The target is a transposase from Sulfurovum, possibly just one domain of it.

Target sequence: MEKMTLKAYAIKHKMSMFNVVKLVKSGKVKSETVEEEGKNVVYVFEEADLELPAENDEAVNGEEKPAGLLKRVAALENEVALLRKEIKDLKKLL

Starting minibinder: SEAEEAKEALIARLKRRKKELSEEFEEEREEIREIGGDSDEAQEELAFIRRGHRRIMRQFTELIEELENQ

The predicted pose of the binder on its target:
């Protein structure tokens, strides 16, 4: 069983820190918090077997898997754009 | 007036959505901090997230103010 930091895990699996945090929170990846030099450091444990991530998950569409934080912010900005259009249409009735 | 009522309903909807997002943003930042700790990568992600969150919240505030000034 390999032990590595969240950053190392994210780099090894080519995912954002946010995605790694979600895995830890959901319990799909085991973690341990250790105090080092007055800081809390989170380590992640990985089974050394065939850990073929994301190979056949929701990769059905492939690129629809969230790439991380940038994609979430972009989705919210799109929501704002739609709301701005609703306001414009409402103002025509006023 | 019916249009005035629709305006007030939209304002209330925007304020509710803004509050929901504010709470979600705060939880998201807390989760990253709790799990990422003081690591440099976690701090960079938090800084980037805060900028994006602030931009979204500002836009909601502007939309609300636009309607309230109608």
């Amino acid at each position: 069983m390999e032990k590595m930091t969240l950053k190392a895990y994210a780099i090894k699996h080519k995912m954002s820190m946010f995605n790694v945090v979600k895995l830890v929170k959901s319990g799909k990846v085991k973690s341990e918090t250790v105090e080092e030099e007055g800081k809390n450091v989170v380590y992640v444990f990985e089974e050394a077997d065939l850990e073929l991530p994301a190979e056949n998950d929701e990769a059905v569409n492939g690129e629809e898997k969230p790439a991380g934080l940038l994609k979430r912010v972009a989705a919210l900005e799109n929501e704002v754009a739609l709301l701005r259009k609703e306001i414009k249409d409402l103002k025509k009735l006023l | 007036s019916e249009a005035e009522e629709a305006k007030e309903a939209l304002i209330a909807r925007l304020k509710r959505r803004k509050k929901e997002l504010s709470e979600e943003f705060e939880e998201e930042r807390e989760e990253i901090r709790e799990i990422g700790g003081d690591s440099d990568e976690a701090q960079e992600e938090l800084a980037f997230i805060r900028r994006g969150h602030r931009r979204i919240m500002r836009q909601f505030t502007e939309l609300i103010e636009e309607l309230e000034n109608q």

All structures and binding changes here come from computer prediction, with nothing measured at the bench.

What does p.Glu31Pro do in the binder's first helix? The mutant is more likely to bind, by the model, and becomes the baseline. Glu31 forms a salt bridge with target Lys25, whereas proline only grazes target Phe18, Val21 and Lys25. Further along, binder Ile35 now rests against Lys25, Asp38 hydrogen-bonds to target Asn40, and Asp40 pairs with target Lys39. Proline restricts the backbone, so the gain may come from repositioning these neighbors.

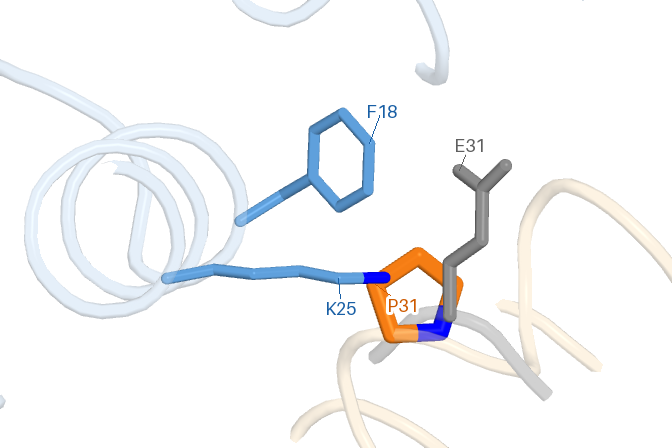
p.Glu31Pro near target Phe18 and Lys25, with the old side chain gray, the new one orange and target residues blue. Throughout, dashed lines are the polar contacts of just the one model drawn; the discussion ignores those that don't recur across predictions.

How do p.Ala6Thr, in the first helix, and p.Asp38Leu, in the connecting loop, fare together? Predicted binding is much weaker, and the model cannot place the binder reliably. Ala6 has only a glancing contact with target Leu90, while Asp38 hydrogen-bonds to target Asn40. Leucine's side chain cannot make that bond, a plausible cost, though either substitution could be responsible.

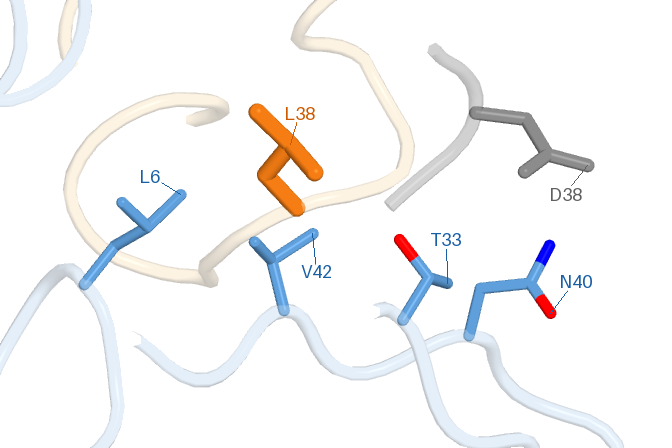
p.Asp38Leu, overlaid on the baseline pose, with target Leu6, Thr33, Asn40 and Val42.

What about p.Leu21Trp and p.Glu45Phe, one in each helix? This pair ranks far lower and has no trustworthy bound structure. In the baseline, Leu21 lies against target Leu76 and Glu45 against target Met17. Large aromatic rings may crowd these sites, but their separate effects are unknown.

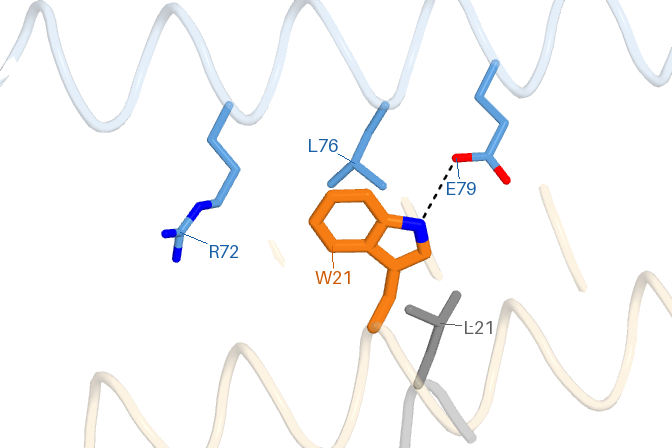
p.Leu21Trp with target Arg72, Leu76 and Glu79.

What follows from p.Glu66Ser, late in the second helix? Predicted binding is about the same, so the baseline stays. A salt bridge to target Lys91 becomes a hydrogen bond, while binder Lys7 picks up target Leu94 and binder Leu10 picks up target Glu86. The charge at position 66 appears dispensable.

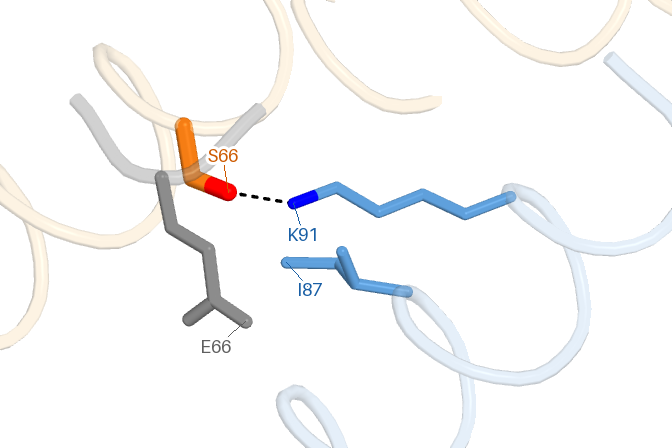
p.Glu66Ser with target Ile87 and Lys91.

How does the loop respond to p.Ser39Val? The mutant is predicted to bind worse, and its placement is uncertain. Ser39 only brushes target Asn40 and Val42, so its contacts explain little. Branched, nonpolar valine may suit the turn less well than a small polar residue.

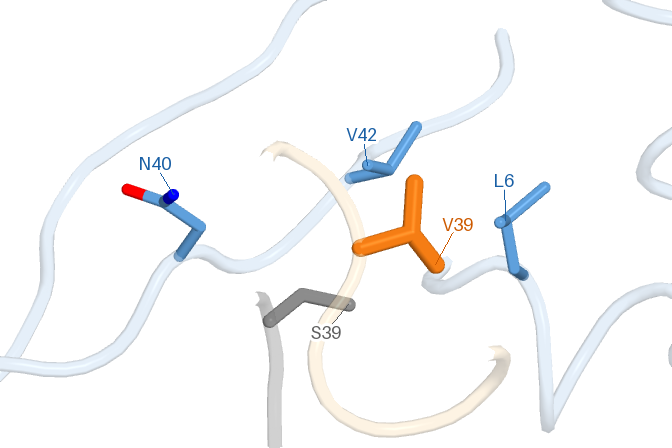
p.Ser39Val with target Leu6, Asn40 and Val42.

What happens with p.Leu63Thr in the second helix? It is computed to be strongly unfavorable, leaving no dependable pose. Leu63 sits against target Arg84 and Ile87, on the long helix at the target's C-terminal end. Threonine is shorter, more polar and less suited to a helix, and probably cannot replace this hydrophobic packing.

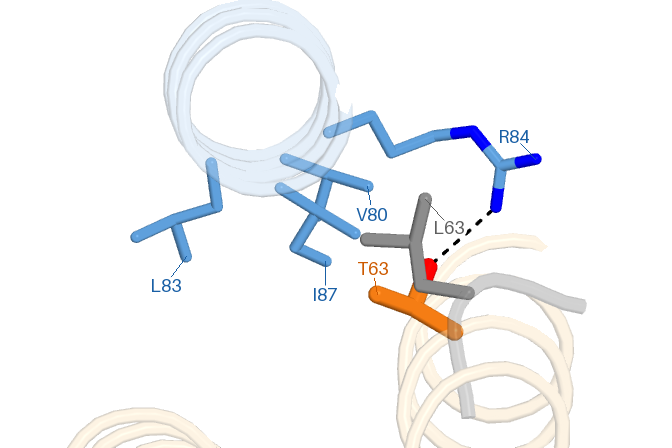
p.Leu63Thr with target Val80, Leu83, Arg84 and Ile87.

Does p.Leu10Met, in the first helix, make a difference? The ranking hardly moves, and leucine is retained. Leu10 contacts target Ile87, and methionine also reaches Glu86 and Leu90. Among other shifts, binder Lys7 trades target Leu90 for Leu94, and binder Asp38 loses its hydrogen bond. The site seems to accept either nonpolar side chain, but the extra reach brings no net gain.

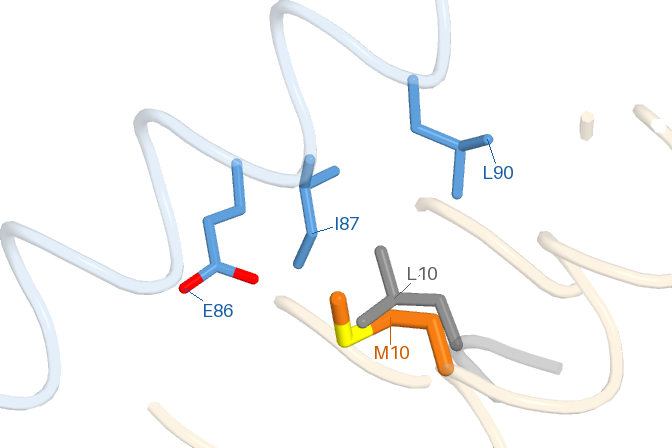
p.Leu10Met with target Glu86, Ile87 and Leu90.

What comes of p.Ala3Ser with p.Ile32Gln, at opposite ends of the first helix? The mutant is less likely to bind, by the model, which finds no convincing arrangement for it. Baseline Ala3 meets target Leu93, and Ile32 meets target Phe18. Both substitutions put polar groups at hydrophobic contacts, and either could account for the decline.

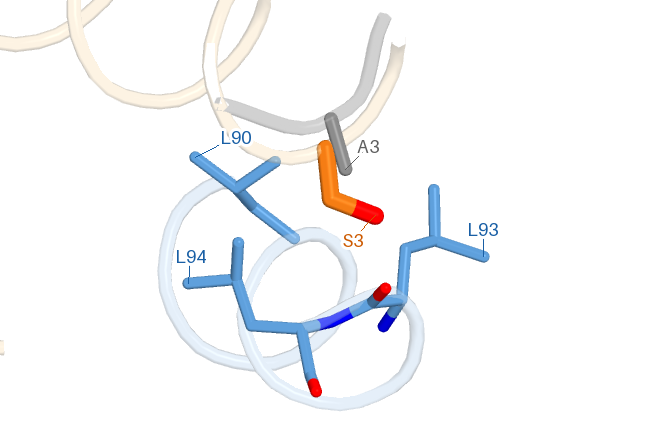
p.Ala3Ser, overlaid on the baseline pose, with target Leu90, Leu93 and Leu94.

Back at binder position 10, what does p.Leu10Asn do? Predicted binding is weaker, with the pose unresolved. Asparagine resembles leucine in shape but would present a polar amide to target Ile87. Since methionine is tolerated, nonpolar character is probably what this position needs.

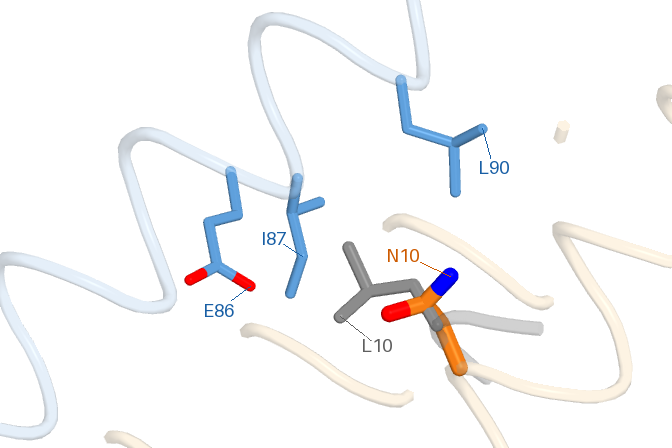
p.Leu10Asn with target Glu86, Ile87 and Leu90.

And p.Glu66Val in the second helix? It ranks about level with the baseline and is not adopted. Valine gives up the salt bridge and makes only faint contact with target Ile87 and Lys91. Binder Lys7 and Leu10 gain the same contacts as with serine, while binder Asp40 loses its pairing with target Lys39. This again suggests a permissive position.

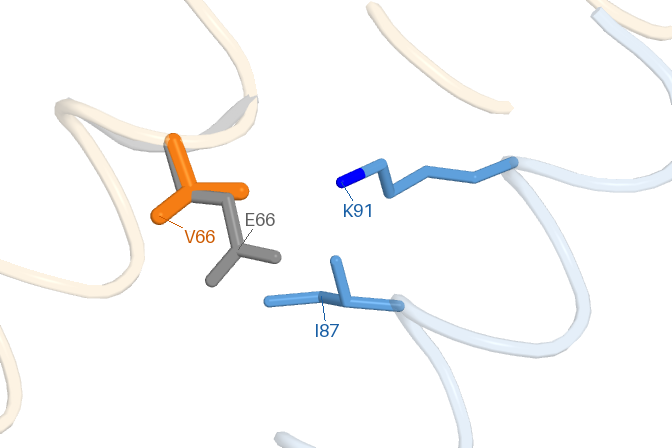
p.Glu66Val with target Ile87 and Lys91.

Earlier in that helix, what is the effect of p.Phe48Val? Predicted binding is essentially unchanged, and phenylalanine stays. Both side chains touch target Leu70, although the mutant lacks the hydrogen bond from binder Asp38 to target Asn40. A smaller hydrophobic group apparently suffices at position 48.

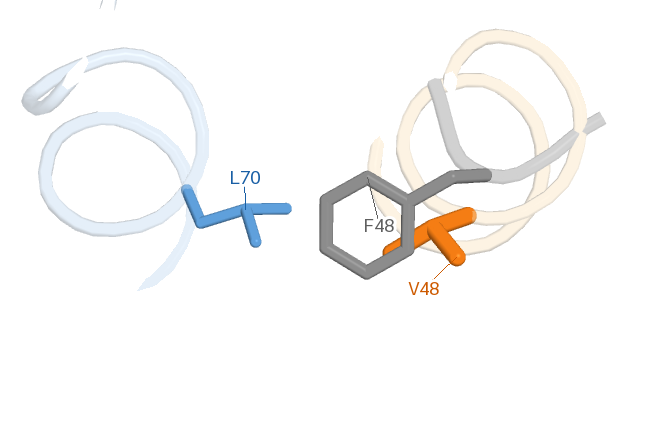
p.Phe48Val with target Leu70.

How does the first helix take p.Leu14Ile plus p.Glu28Ile? The pair is computed to be favorable, and both substitutions join the baseline. Position 14 contacts target Leu83 before and after. Glu28 touches target Leu69 and forms a salt bridge with Arg72, whereas Ile28 lies against target Phe18 and Pro66.

Binder Pro31, Glu34 and Phe48 also gain contacts with target Lys22, Lys25 and Leu69, respectively, while binder Ile56 loses target Glu77. Nonpolar packing beside Phe18 is a reasonable explanation, but neither substitution is tested alone.

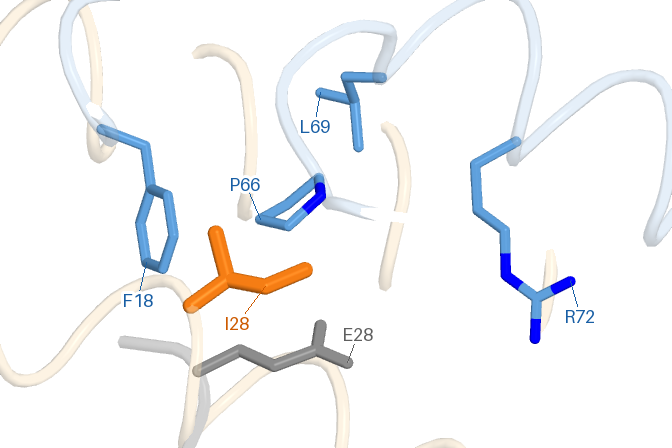
p.Glu28Ile with target Phe18, Pro66, Leu69 and Arg72.

What does p.Glu41Ser do near the start of the second helix? The mutant is predicted to bind far worse. Glu41 hydrogen-bonds to target Thr5 and the backbone of target Lys7, and also leans on that lysine. Serine makes neither bond and scarcely reaches Lys7. Binder Pro31 also loses target Phe18 and Lys22, and binder Glu34 loses target Lys25, suggesting that the carboxylate anchors this whole end of the binder.

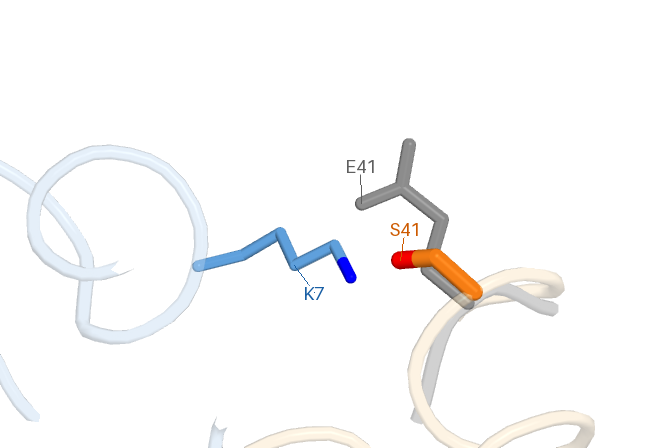
p.Glu41Ser with target Lys7.

How does p.Pro31Met fare in the first helix? It ranks much lower, and no reliable complex emerges. In the current baseline, Pro31 nestles against target Phe18, Val21 and Lys22. Both methionine and the original glutamate are long and flexible, and both trail proline, so its compact ring or its effect on the backbone probably matters.

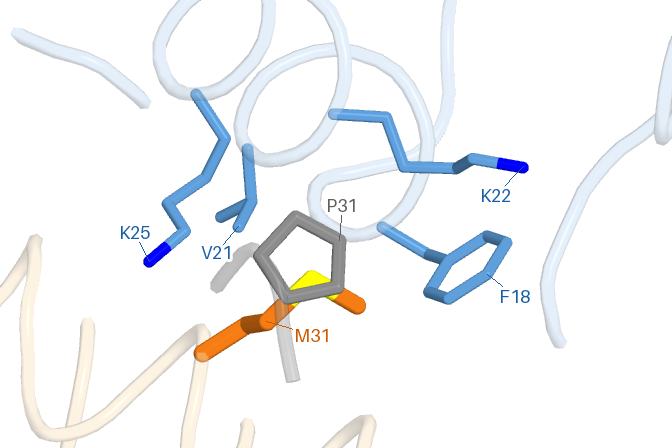
p.Pro31Met with target Phe18, Val21, Lys22 and Lys25.

What about p.Ile56Thr in the second helix with p.Gln70Arg at the binder's tip? Together they are computed to be unfavorable. Ile56 fits against target Val73 and Leu76, while threonine only skims Leu76. Gln70 rests on target Lys91 and Leu94, while arginine brings a positive charge close to Lys91.

Binder Leu10 gains contacts, but Phe48 loses target Leu70, Ile49 loses target Leu69, and Gln59 loses its hydrogen bond to target Glu77. Poorer packing and charge repulsion could each contribute.

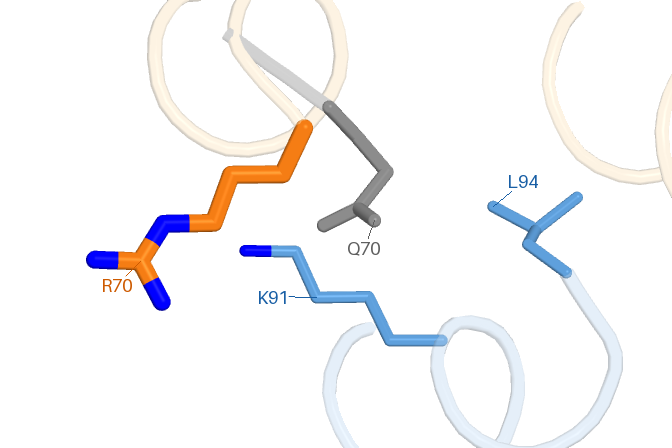
p.Gln70Arg with target Lys91 and Leu94.

What does p.Glu41Asp do at the front of the second helix? Predicted binding is stronger, and the mutant becomes the baseline. Aspartate keeps glutamate's contacts with target Thr5 and Lys7 and adds a hydrogen bond to the backbone of target Leu6. Binder Glu44 also gains a salt bridge with target Lys7. The shorter carboxylate seems better placed to cap the start of this target helix, where backbone NH groups are free, a role that serine does not fill.

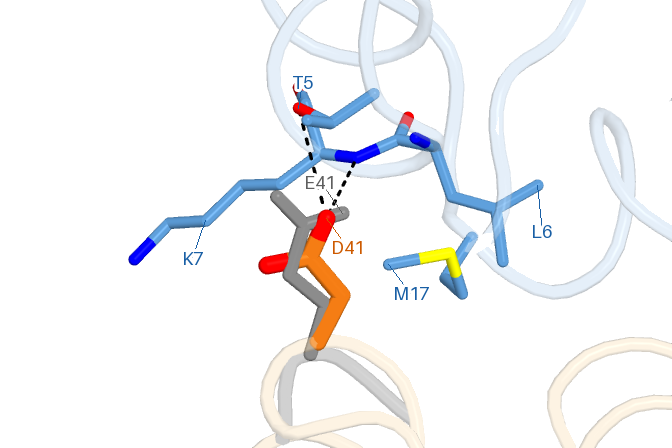
p.Glu41Asp with target Thr5, Leu6, Lys7 and Met17.

Which design comes out best overall? It carries p.Leu14Ile, p.Glu28Ile, p.Glu31Pro and p.Glu41Asp. It is predicted to bind far better than the starting design, and its interface is modelled with confidence.

Final sequence: SEAEEAKEALIARIKRRKKELSEEFEEIREPIREIGGDSDDAQEELAFIRRGHRRIMRQFTELIEELENQ

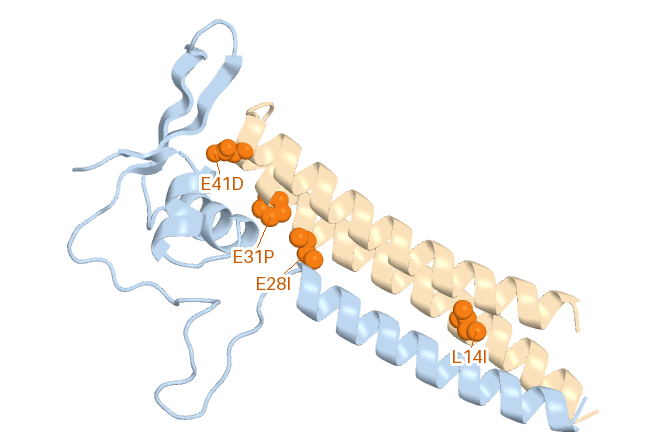
The final complex, with the target pale blue, the binder pale orange and the substituted side chains as orange spheres.

What, then, does this target want from a binder? Along its long helix, the predictions favor a hydrophobic face covering target Leu69 through Ile87. That face includes leucine or methionine at binder position 10 and leucine at 63, along with Ile14, Leu21, Ile56 and Phe60, whose individual contributions are untested. Charged residues line the edges, but binder position 66 can do without its salt bridge, and position 48 accepts a smaller nonpolar side chain.

On the target's N-terminal region, the predictions favor binder Pro31, flanked by Ile28 and Ile32, against the patch around target Phe18 and Val21. They also favor a carboxylate at binder position 41, preferably aspartate, to engage target Thr5 and the backbone of Leu6 and Lys7.

The predictions argue against asparagine at binder position 10, threonine at 63, long flexible side chains at 31, valine at 39 and serine at 41. With less certainty, because the evidence comes from paired substitutions, they discourage bulky aromatics at 21 and 45, leucine at 38, polar residues at 3, 32 and 56, and a positive charge beside target Lys91.